Substitutions in an antibody Fv directed at a secreted Streptomyces protein

The site on this secreted protein or lipoprotein from Streptomyces poses a mixed chemical problem. Its loops place prolines and aliphatic side chains among acidic and basic ones, so an antibody must cover nonpolar surface while accommodating charges of both signs. All structures and outcomes here come from computation, and none is measured.

Target sequence: MDPTERAKTDAIGVYNAYWQQMQLAYAKASTDGTDIRKYAVSPVLNGVEDEMKNLRSAHRIVVGQVGVGNPTVTSIALNQKVPSASISSCLDIGHWDMVDQATKKKVALPPERRTKYVTLATVERWPDGWKVIKDDPQDRPC

Starting Fv: VH: QVQLVQSGAEVKKPGSSVKVSCKASGGKFRNTVTSWVRQAPGQGLEWMGGIIPSRDTANYAQKFQGRVTITADESTSTAYMELSSLRSEDTAVYYCARFDLNDPLQHFWGQGTLVTVSS VL: DIQMTQSPSSLSASVGDRVTITCRASQSISEYLNWYQQKPGKAPKLLIYAADFLLSGVPSRFSGSGSGTDFTLTISSLQPEDFATYYCQQFYSPRRTFGQGTKVEIK

Here is the predicted structure of the unmutated complex.
């Protein structure tokens, strides 16, 4: 396989793994016992930790599944000190529900909420693998 | 912690316009609703309108349709409310508030901006 | 626009009393109703989201209930710091509306 195509495949693999760990973290309002740190670093990791703290203080979790649609490397730069790539995907959170942690009652989110939208991620290649560093929802339908 | 900082108090003549700004010192600006709410002295809260900056979509209360314009500048994380054809009954404290569409735990209010309309 | 009617407009109560405030919508708004507390000179504070979810840091003596057109805010045992004006707000429509408010005064 061409080295550039290998890099794109690896970056997408990490991006998918990042979302798997996000689902695990949100389901317990904590990154403890997840592998999120294998696949994400600051600044995105700081944002995740802040969200976990907010969920815990409100006694809420988010359960279900996130659809990560057609993740595509839109740019890649391998000839720099820290190689990087941009990934576009269609994120579907329509089956990813915030619930009260004790009762499991679903929190009613605003009717104008968009549940399927484009997101842009930035990943970097670190010595121990690719890492998601930024995840930027676009609030654009897909 | 996100803070919403509004522009300072204003004194205006009847018939003129006022534009109040609301700048966020952090947090996401996209996928939020920024609302403008006013409160005349001794009166209740009045929702004036709101904007979802990522959709460039503004909604206005029927009472203010035609006099209010709400805009947003994503590059500066700032929302604006402009109220035209001012009257003395427009004297009020004007608040901005931000609510995340995907996380109701993310809700913030500005400090308020007093607008006084007097001749 | 959806009209929100609060009752009563004001009330006086003693510390320890159970206080009930109602809010009626002009059409069904499902559970899309918030309750706010406002103290003089301060911005409103969100107490209860979507009829019955207490925000972090809100005392458990506050509770909300209702669906459709009729909603209730209850303070099970009124405390001195609960002296404030309370507002309901529907968010079913992009054009939000507030109730006229309920002023709670300590006897």
């Amino acid at each position: 396989m061409d080295p550039t195509e290998r890099a794109k495949t690896d970056a997408i693999g990490v991006y998918n793994a990042y979302w798997q760990q996000m689902q695990l973290a949100y389901a317990k309002a904590s990154t403890d016992g997840t592998d999120i740190r294998k696949y994400a670093v600051s600044p995105v990791l700081n944002g995740v930790e802040d969200e976990m703290k907010n969920l815990r203080s409100a006694h809420r979790i988010v359960v279900g599944q996130v659809g990560v649609g057609n993740p595509t490397v839109t740019s890649i730069a391998l000839n720099q000190k820290v190689p990087s790539a941009s990934i576009s995907s269609c994120l579907d959170i329509g089956h990813w529900d915030m619930v009260d942690q004790a009762t499991k009652k679903k929190v009613a989110l605003p009717p104008e909420r968009r549940t399927k939208y484009v997101t842009l991620a930035t990943v970097e290649r670190w010595p121990d693998g690719w890492k998601v560093i930024k995840d930027d929802p676009q609030d654009r339908p897909c | 912690q996100v803070q919403l900082v509004q522009s300072g108090a204003e004194v205006k003549k009847p018939g003129s316009s006022v534009k109040v700004s609301c700048k966020a010192s952090g947090g996401k600006f996209r996928n939020t609703v920024t609302s403008w709410v006013r409160q005349a002295p001794g009166q209740g809260l009045e929702w004036m309108g709101g904007i979802i900056p990522s959709r460039d979509t503004a909604n206005y209360a029927q009472k203010f349709q035609g006099r209010v314009t709400i805009t947003a500048d994503e590059s500066t994380s700032t929302a604006y409310m402009e109220l035209s054809s001012l009257r003395s009954e427009d004297t009020a404290v004007y608040y901005c508030a931000r609510f995340d569409l995907n996380d109701p735990l993310q809700h913030f209010w500005g400090q308020g901006t007093l607008v006084t309309v007097s001749s | 626009d959806i009209q929100m009617t609060q009752s009563p407009s004001s009330l006086s109560a003693s510390v320890g009393d159970r206080v009930t405030i109602t809010c009626r919508a002009s059409q069904s708004i499902s559970e899309y109703l918030n309750w706010y507390q406002q103290k003089p000179g301060k911005a409103p504070k969100l107490l209860i989201y979507a009829a019955d979810f207490l925000l972090s840091g809100v005392p458990s003596r506050f509770s909300g209930s209702g669906s459709g057109t009729d909603f209730t805010l209850t303070i099970s045992s009124l405390q001195p710091e609960d002296f404030a004006t309370y507002y309901c707000q529907q968010f079913y429509s992009p054009r939000r509306t507030f109730g006229q408010g309920t002023k709670v005064e300590i006897k």

Numbering runs sequentially along each chain. Binder residues are marked heavy or light, and all others belong to the target. Each design modifies the reference, meaning the best design so far, initially the starting Fv.

Swapped into the reference, heavy N31G and S54K leave predicted binding about the same. Heavy Asn31 in CDR-H1 had rested against Asp139, and heavy Ser54 in CDR-H2 had hydrogen-bonded to it. Glycine makes no lasting contact and lysine only grazes Pro137 and Gln138, so the original contacts appear dispensable. Neither substitution is kept.

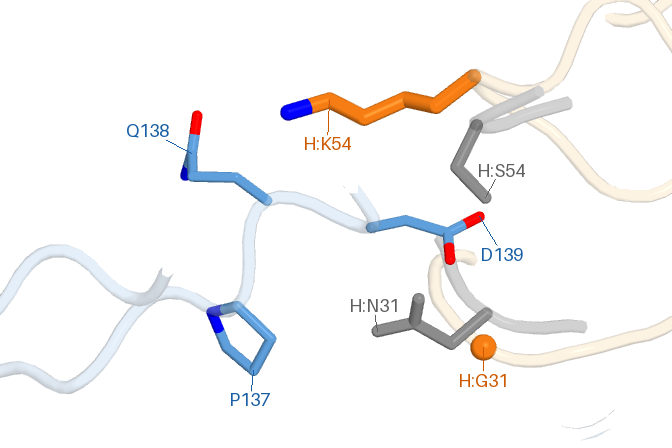
Heavy N31G and S54K near target Pro137, Gln138 and Asp139, with old side chains gray, new ones orange and target residues blue. Each close-up shows one of several predicted models, with close polar atoms joined by dashes; a bond that most other predictions lack is treated as absent in the text.

Judged against the reference, heavy F99L and N102Y in CDR-H3 confer improved predicted binding. Heavy Asn102 engaged only Arg113, whereas tyrosine lies against Ile93, Arg113 and Tyr117 and hydrogen-bonds to the Arg114 backbone. A large ring with a polar tip plausibly suits this mixed surface. Heavy Leu99 brushes Pro110, where phenylalanine made no stable contact. This design becomes the reference.

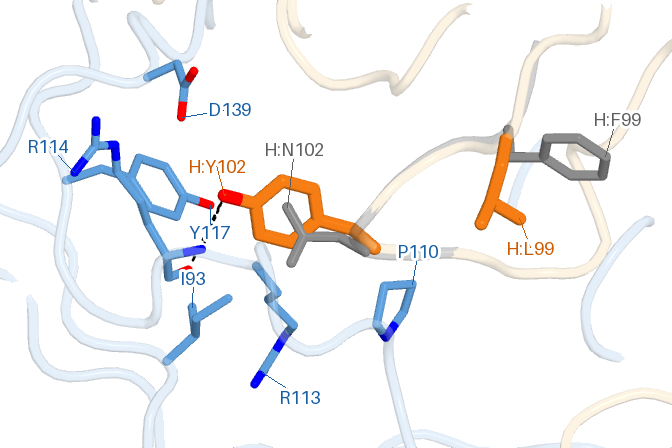
Heavy F99L and N102Y with target Ile93, Pro110, Arg113, Arg114, Tyr117 and Asp139.

With heavy Q106A, the binder is predicted to grip the target about as well as before. This CDR-H3 glutamine only skimmed Asn54, so alanine probably has little to lose. The reference stands.

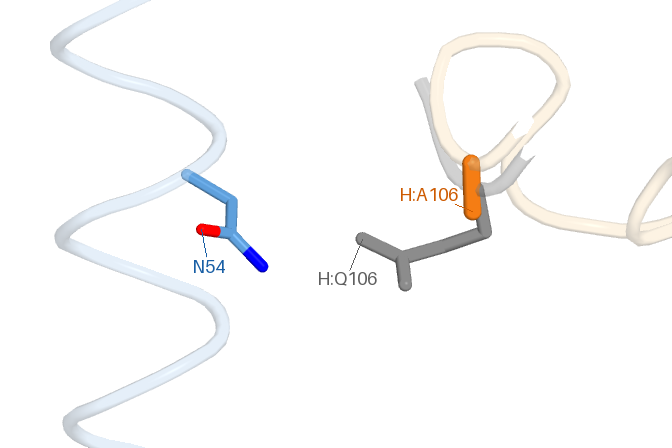
Heavy Q106A beside target Asn54.

By the model's reckoning, the heavy D100I and L101F variant is a weaker binder than the reference and is dropped. In CDR-H3, isoleucine loses the aspartate's faint contact with Pro110, while phenylalanine adds Arg113 and Asp139 to the leucine's contacts with Pro110 and Glu112. Light Phe91 separates from Pro110, suggesting that the added bulk disturbs neighboring packing.

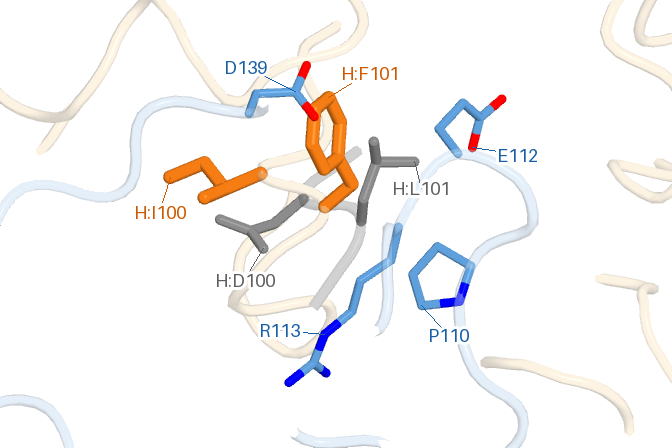
Heavy D100I and L101F with target Pro110, Glu112, Arg113 and Asp139.

Introduced together, heavy K28F and light F53Y impair predicted binding and are discarded. In CDR-H1, phenylalanine loses the lysine's marginal contacts with Glu51 and Pro137. In CDR-L2, tyrosine hydrogen-bonds to Arg60 and retains Val107 but gives up the packing that light Phe53 made against Lys105 and Lys106. The new bond may not repay these losses.

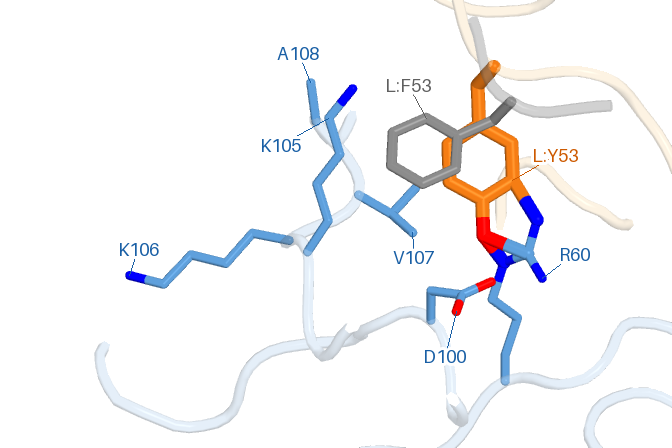
Light F53Y with target Arg60, Asp100 and Lys105 through Ala108.

Relative to the reference, heavy I52L and light Y92W confer diminished predicted binding and are not retained. Heavy Ile52 in CDR-H2 sat against Glu112, which leucine scarcely reaches, perhaps because it branches farther from the backbone. Tryptophan in CDR-L3, like the tyrosine before it, only brushes Pro111. Either substitution could be responsible.

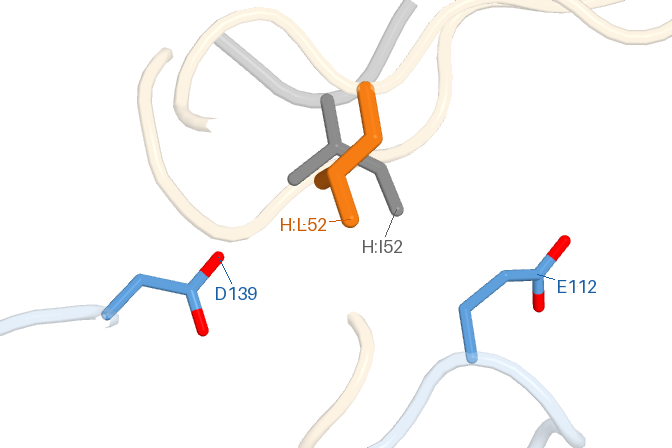
Heavy I52L near target Glu112 and Asp139.

With heavy I52V, the binder is expected to grip the target better, and it becomes the reference. Valine preserves the Glu112 contact and shares isoleucine's beta-branching, so a compact branched side chain may fit best. Heavy Val33 now meets Glu112 and light Pro94 meets Pro111, but both also did so in the leucine design, so contacts do not fully explain the gain.

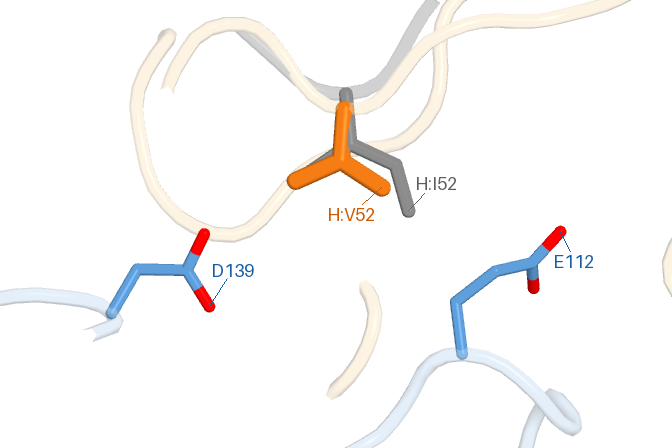
Heavy I52V near target Glu112 and Asp139.

The heavy V33P and R55K variant is computed to be a far weaker binder and is set aside. Heavy Val33 in CDR-H1 had contacted Glu112, while heavy Arg55 in CDR-H2 had bonded to the Glu112 backbone and formed a salt bridge with Asp139. The variant cannot be placed reliably on the target, so its contacts are unknown. Proline may distort the loop, or lysine may replace arginine poorly.

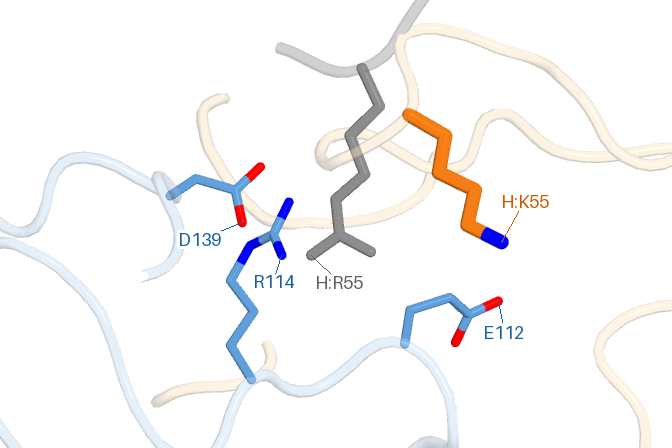
Heavy R55K, with the variant laid onto the earlier design's pose, near target Glu112, Arg114 and Asp139.

Placed in the reference, heavy Y102N severely impairs predicted binding. Asparagine hydrogen-bonds to Arg113 but loses the ring's packing and the bond to the Arg114 backbone. Because heavy Leu99 remains, this reversal isolates the tyrosine as a major contributor, and the tyrosine stays.

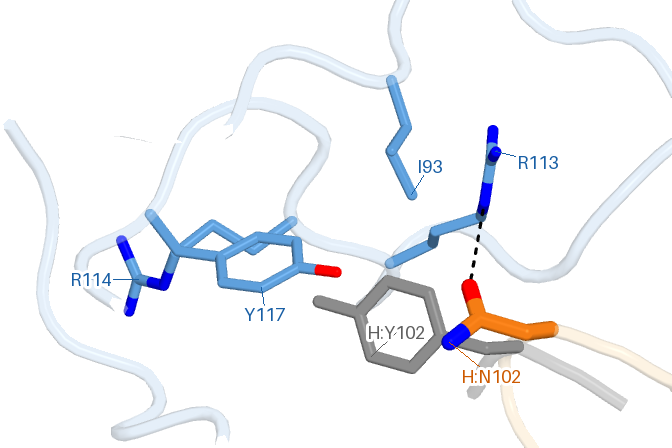
Heavy Y102N with target Ile93, Arg113, Arg114 and Tyr117.

Compared with the reference, heavy K28E and R55K confer greatly diminished predicted binding and are dropped. Glutamate loses the slight contact of heavy Lys28 with Glu51 and may be repelled by it. Heavy Lys55 keeps the Glu112 backbone bond but not the Asp139 salt bridge, and heavy Ser54 also releases Asp139. Both lysine designs fare badly, which suggests a need for arginine's broad guanidinium group, although neither tests R55K alone.

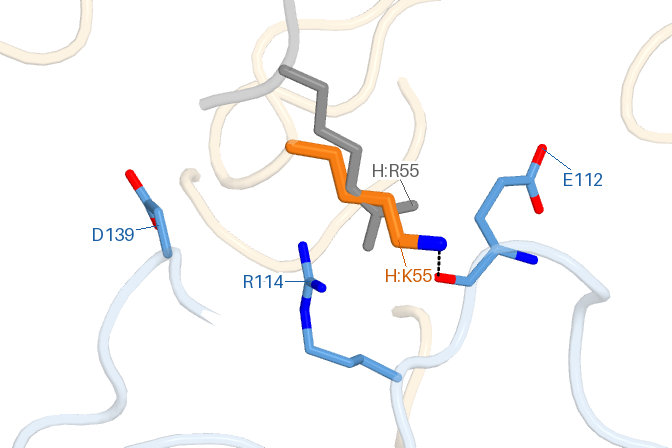
Heavy R55K near target Glu112, Arg114 and Asp139.

With light D52S and L55Q in CDR-L2, the binder is predicted to grip the target better, and both are carried forward. Serine gives up the aspartate's salt bridge with Lys105, and glutamine skims Arg60 where leucine made no lasting contact. Heavy Leu101 gains contact with Arg113. These shifts offer no clear explanation, and neither substitution can be credited alone.

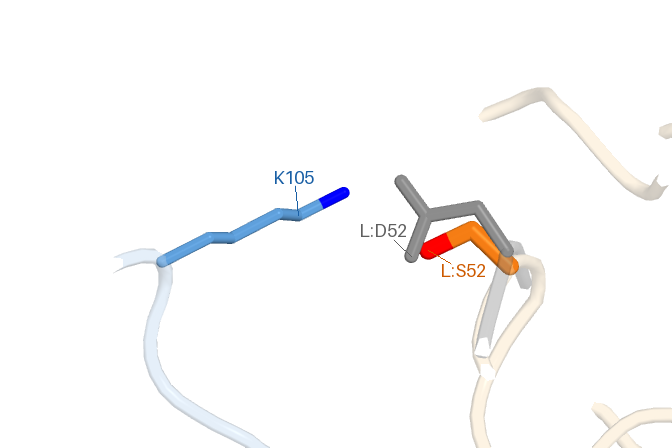
Light D52S beside target Lys105.

In the model, the heavy V33A and light S56A variant is a weaker binder and is not kept. Light position 56 in CDR-L2 only grazes Ser57 with either side chain. Heavy Ala33, however, loses the valine's packing against Glu112, the likelier cause.

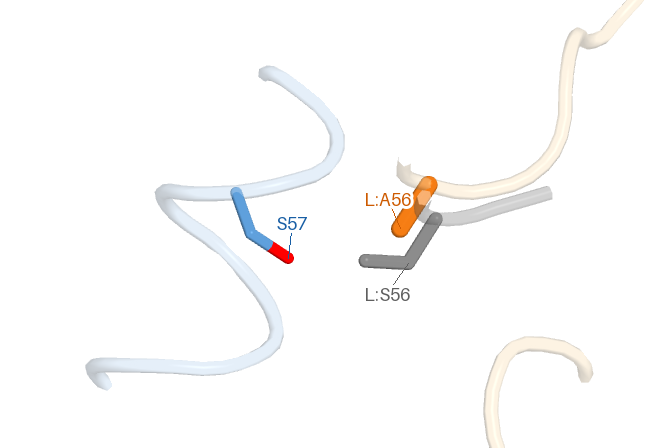
Light S56A beside target Ser57.

Swapped into the reference, heavy P104I and light F91L sharply impair predicted binding and are discarded. Isoleucine in CDR-H3 keeps the proline's Leu109 contact but trades Met98 for Pro110, while leucine in CDR-L3 loses the phenylalanine's hold on Pro110. Heavy Tyr102 also loses its bond to the Arg114 backbone, so the proline may help shape the loop.

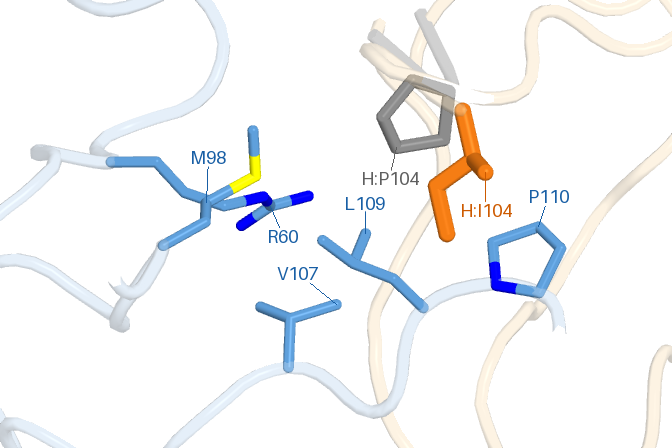
Heavy P104I with target Arg60, Met98, Val107, Leu109 and Pro110.

Judged against the reference, heavy R30I confers diminished predicted binding. This CDR-H1 arginine forms a salt bridge with Asp136, hydrogen-bonds to the Pro137 backbone and lies along Gln138 and Asp139. Isoleucine retains only the Asp139 contact. The acidic stretch apparently favors a long, positive side chain, and arginine stays.

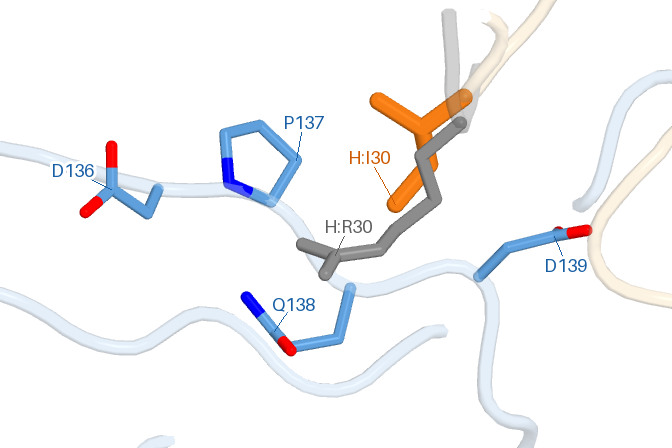
Heavy R30I with target Asp136 through Asp139.

With light S56F, the modelled grip is about the same. Phenylalanine rests against Ser57, which the serine only grazed, but this probably peripheral contact brings no evident benefit. The reference is unchanged.

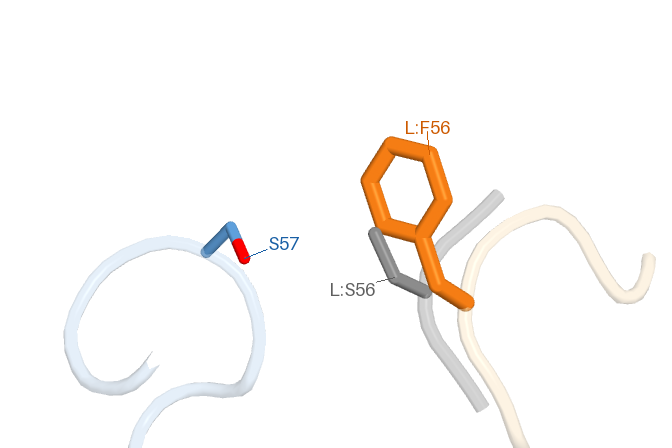
Light S56F beside target Ser57.

By the model's reckoning, the heavy N31G and light P94R variant is about as good a binder as the reference and is not adopted. Glycine loses the asparagine's hydrogen bond to the Pro137 backbone. Arginine in CDR-L3 keeps the proline's Pro111 contact, bonds to that residue's backbone and reaches Glu112. The effects may be small or may cancel.

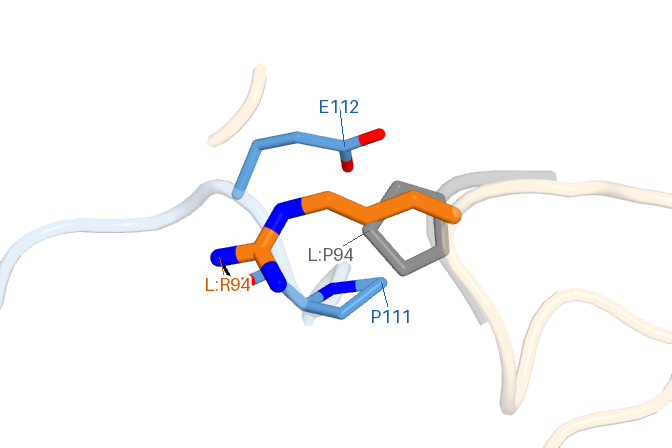
Light P94R with target Pro111 and Glu112.

The best design carries heavy I52V, F99L and N102Y with light D52S and L55Q. It is predicted to bind far better than the starting Fv, and its interface is modelled with confidence.

Final Fv: VH: QVQLVQSGAEVKKPGSSVKVSCKASGGKFRNTVTSWVRQAPGQGLEWMGGIVPSRDTANYAQKFQGRVTITADESTSTAYMELSSLRSEDTAVYYCARLDLYDPLQHFWGQGTLVTVSS VL: DIQMTQSPSSLSASVGDRVTITCRASQSISEYLNWYQQKPGKAPKLLIYAASFLQSGVPSRFSGSGSGTDFTLTISSLQPEDFATYYCQQFYSPRRTFGQGTKVEIK

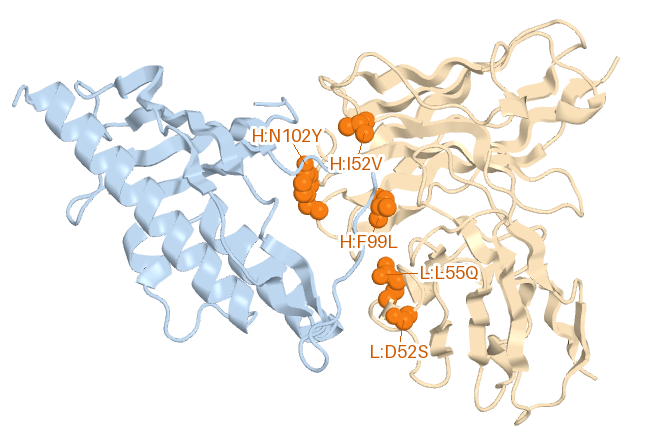
The final complex, with the target pale blue, the binder pale orange and side chains that differ from the start as orange spheres.

The predictions most clearly favor tyrosine at heavy 102, against Ile93, Arg113 and Tyr117, a compact valine at heavy 52 beside Glu112, and arginine at heavy 30 facing Asp136. Paired substitutions more tentatively support heavy Val33 near Glu112, heavy Arg55 at Asp139, and nonpolar cover of the Val107 to Pro110 stretch by heavy Leu101, heavy Pro104, light Phe53 and light Phe91. Light Tyr49 bonds to the Ala108 backbone and light Arg96 pairs with Glu112, but neither is varied. Heavy 31, heavy 106 and light 56 appear tolerant. The predictions argue against asparagine at heavy 102, isoleucine at heavy 30 and probably lysine at heavy 55, and against adding bulk or hydrogen bonds at the expense of existing packing.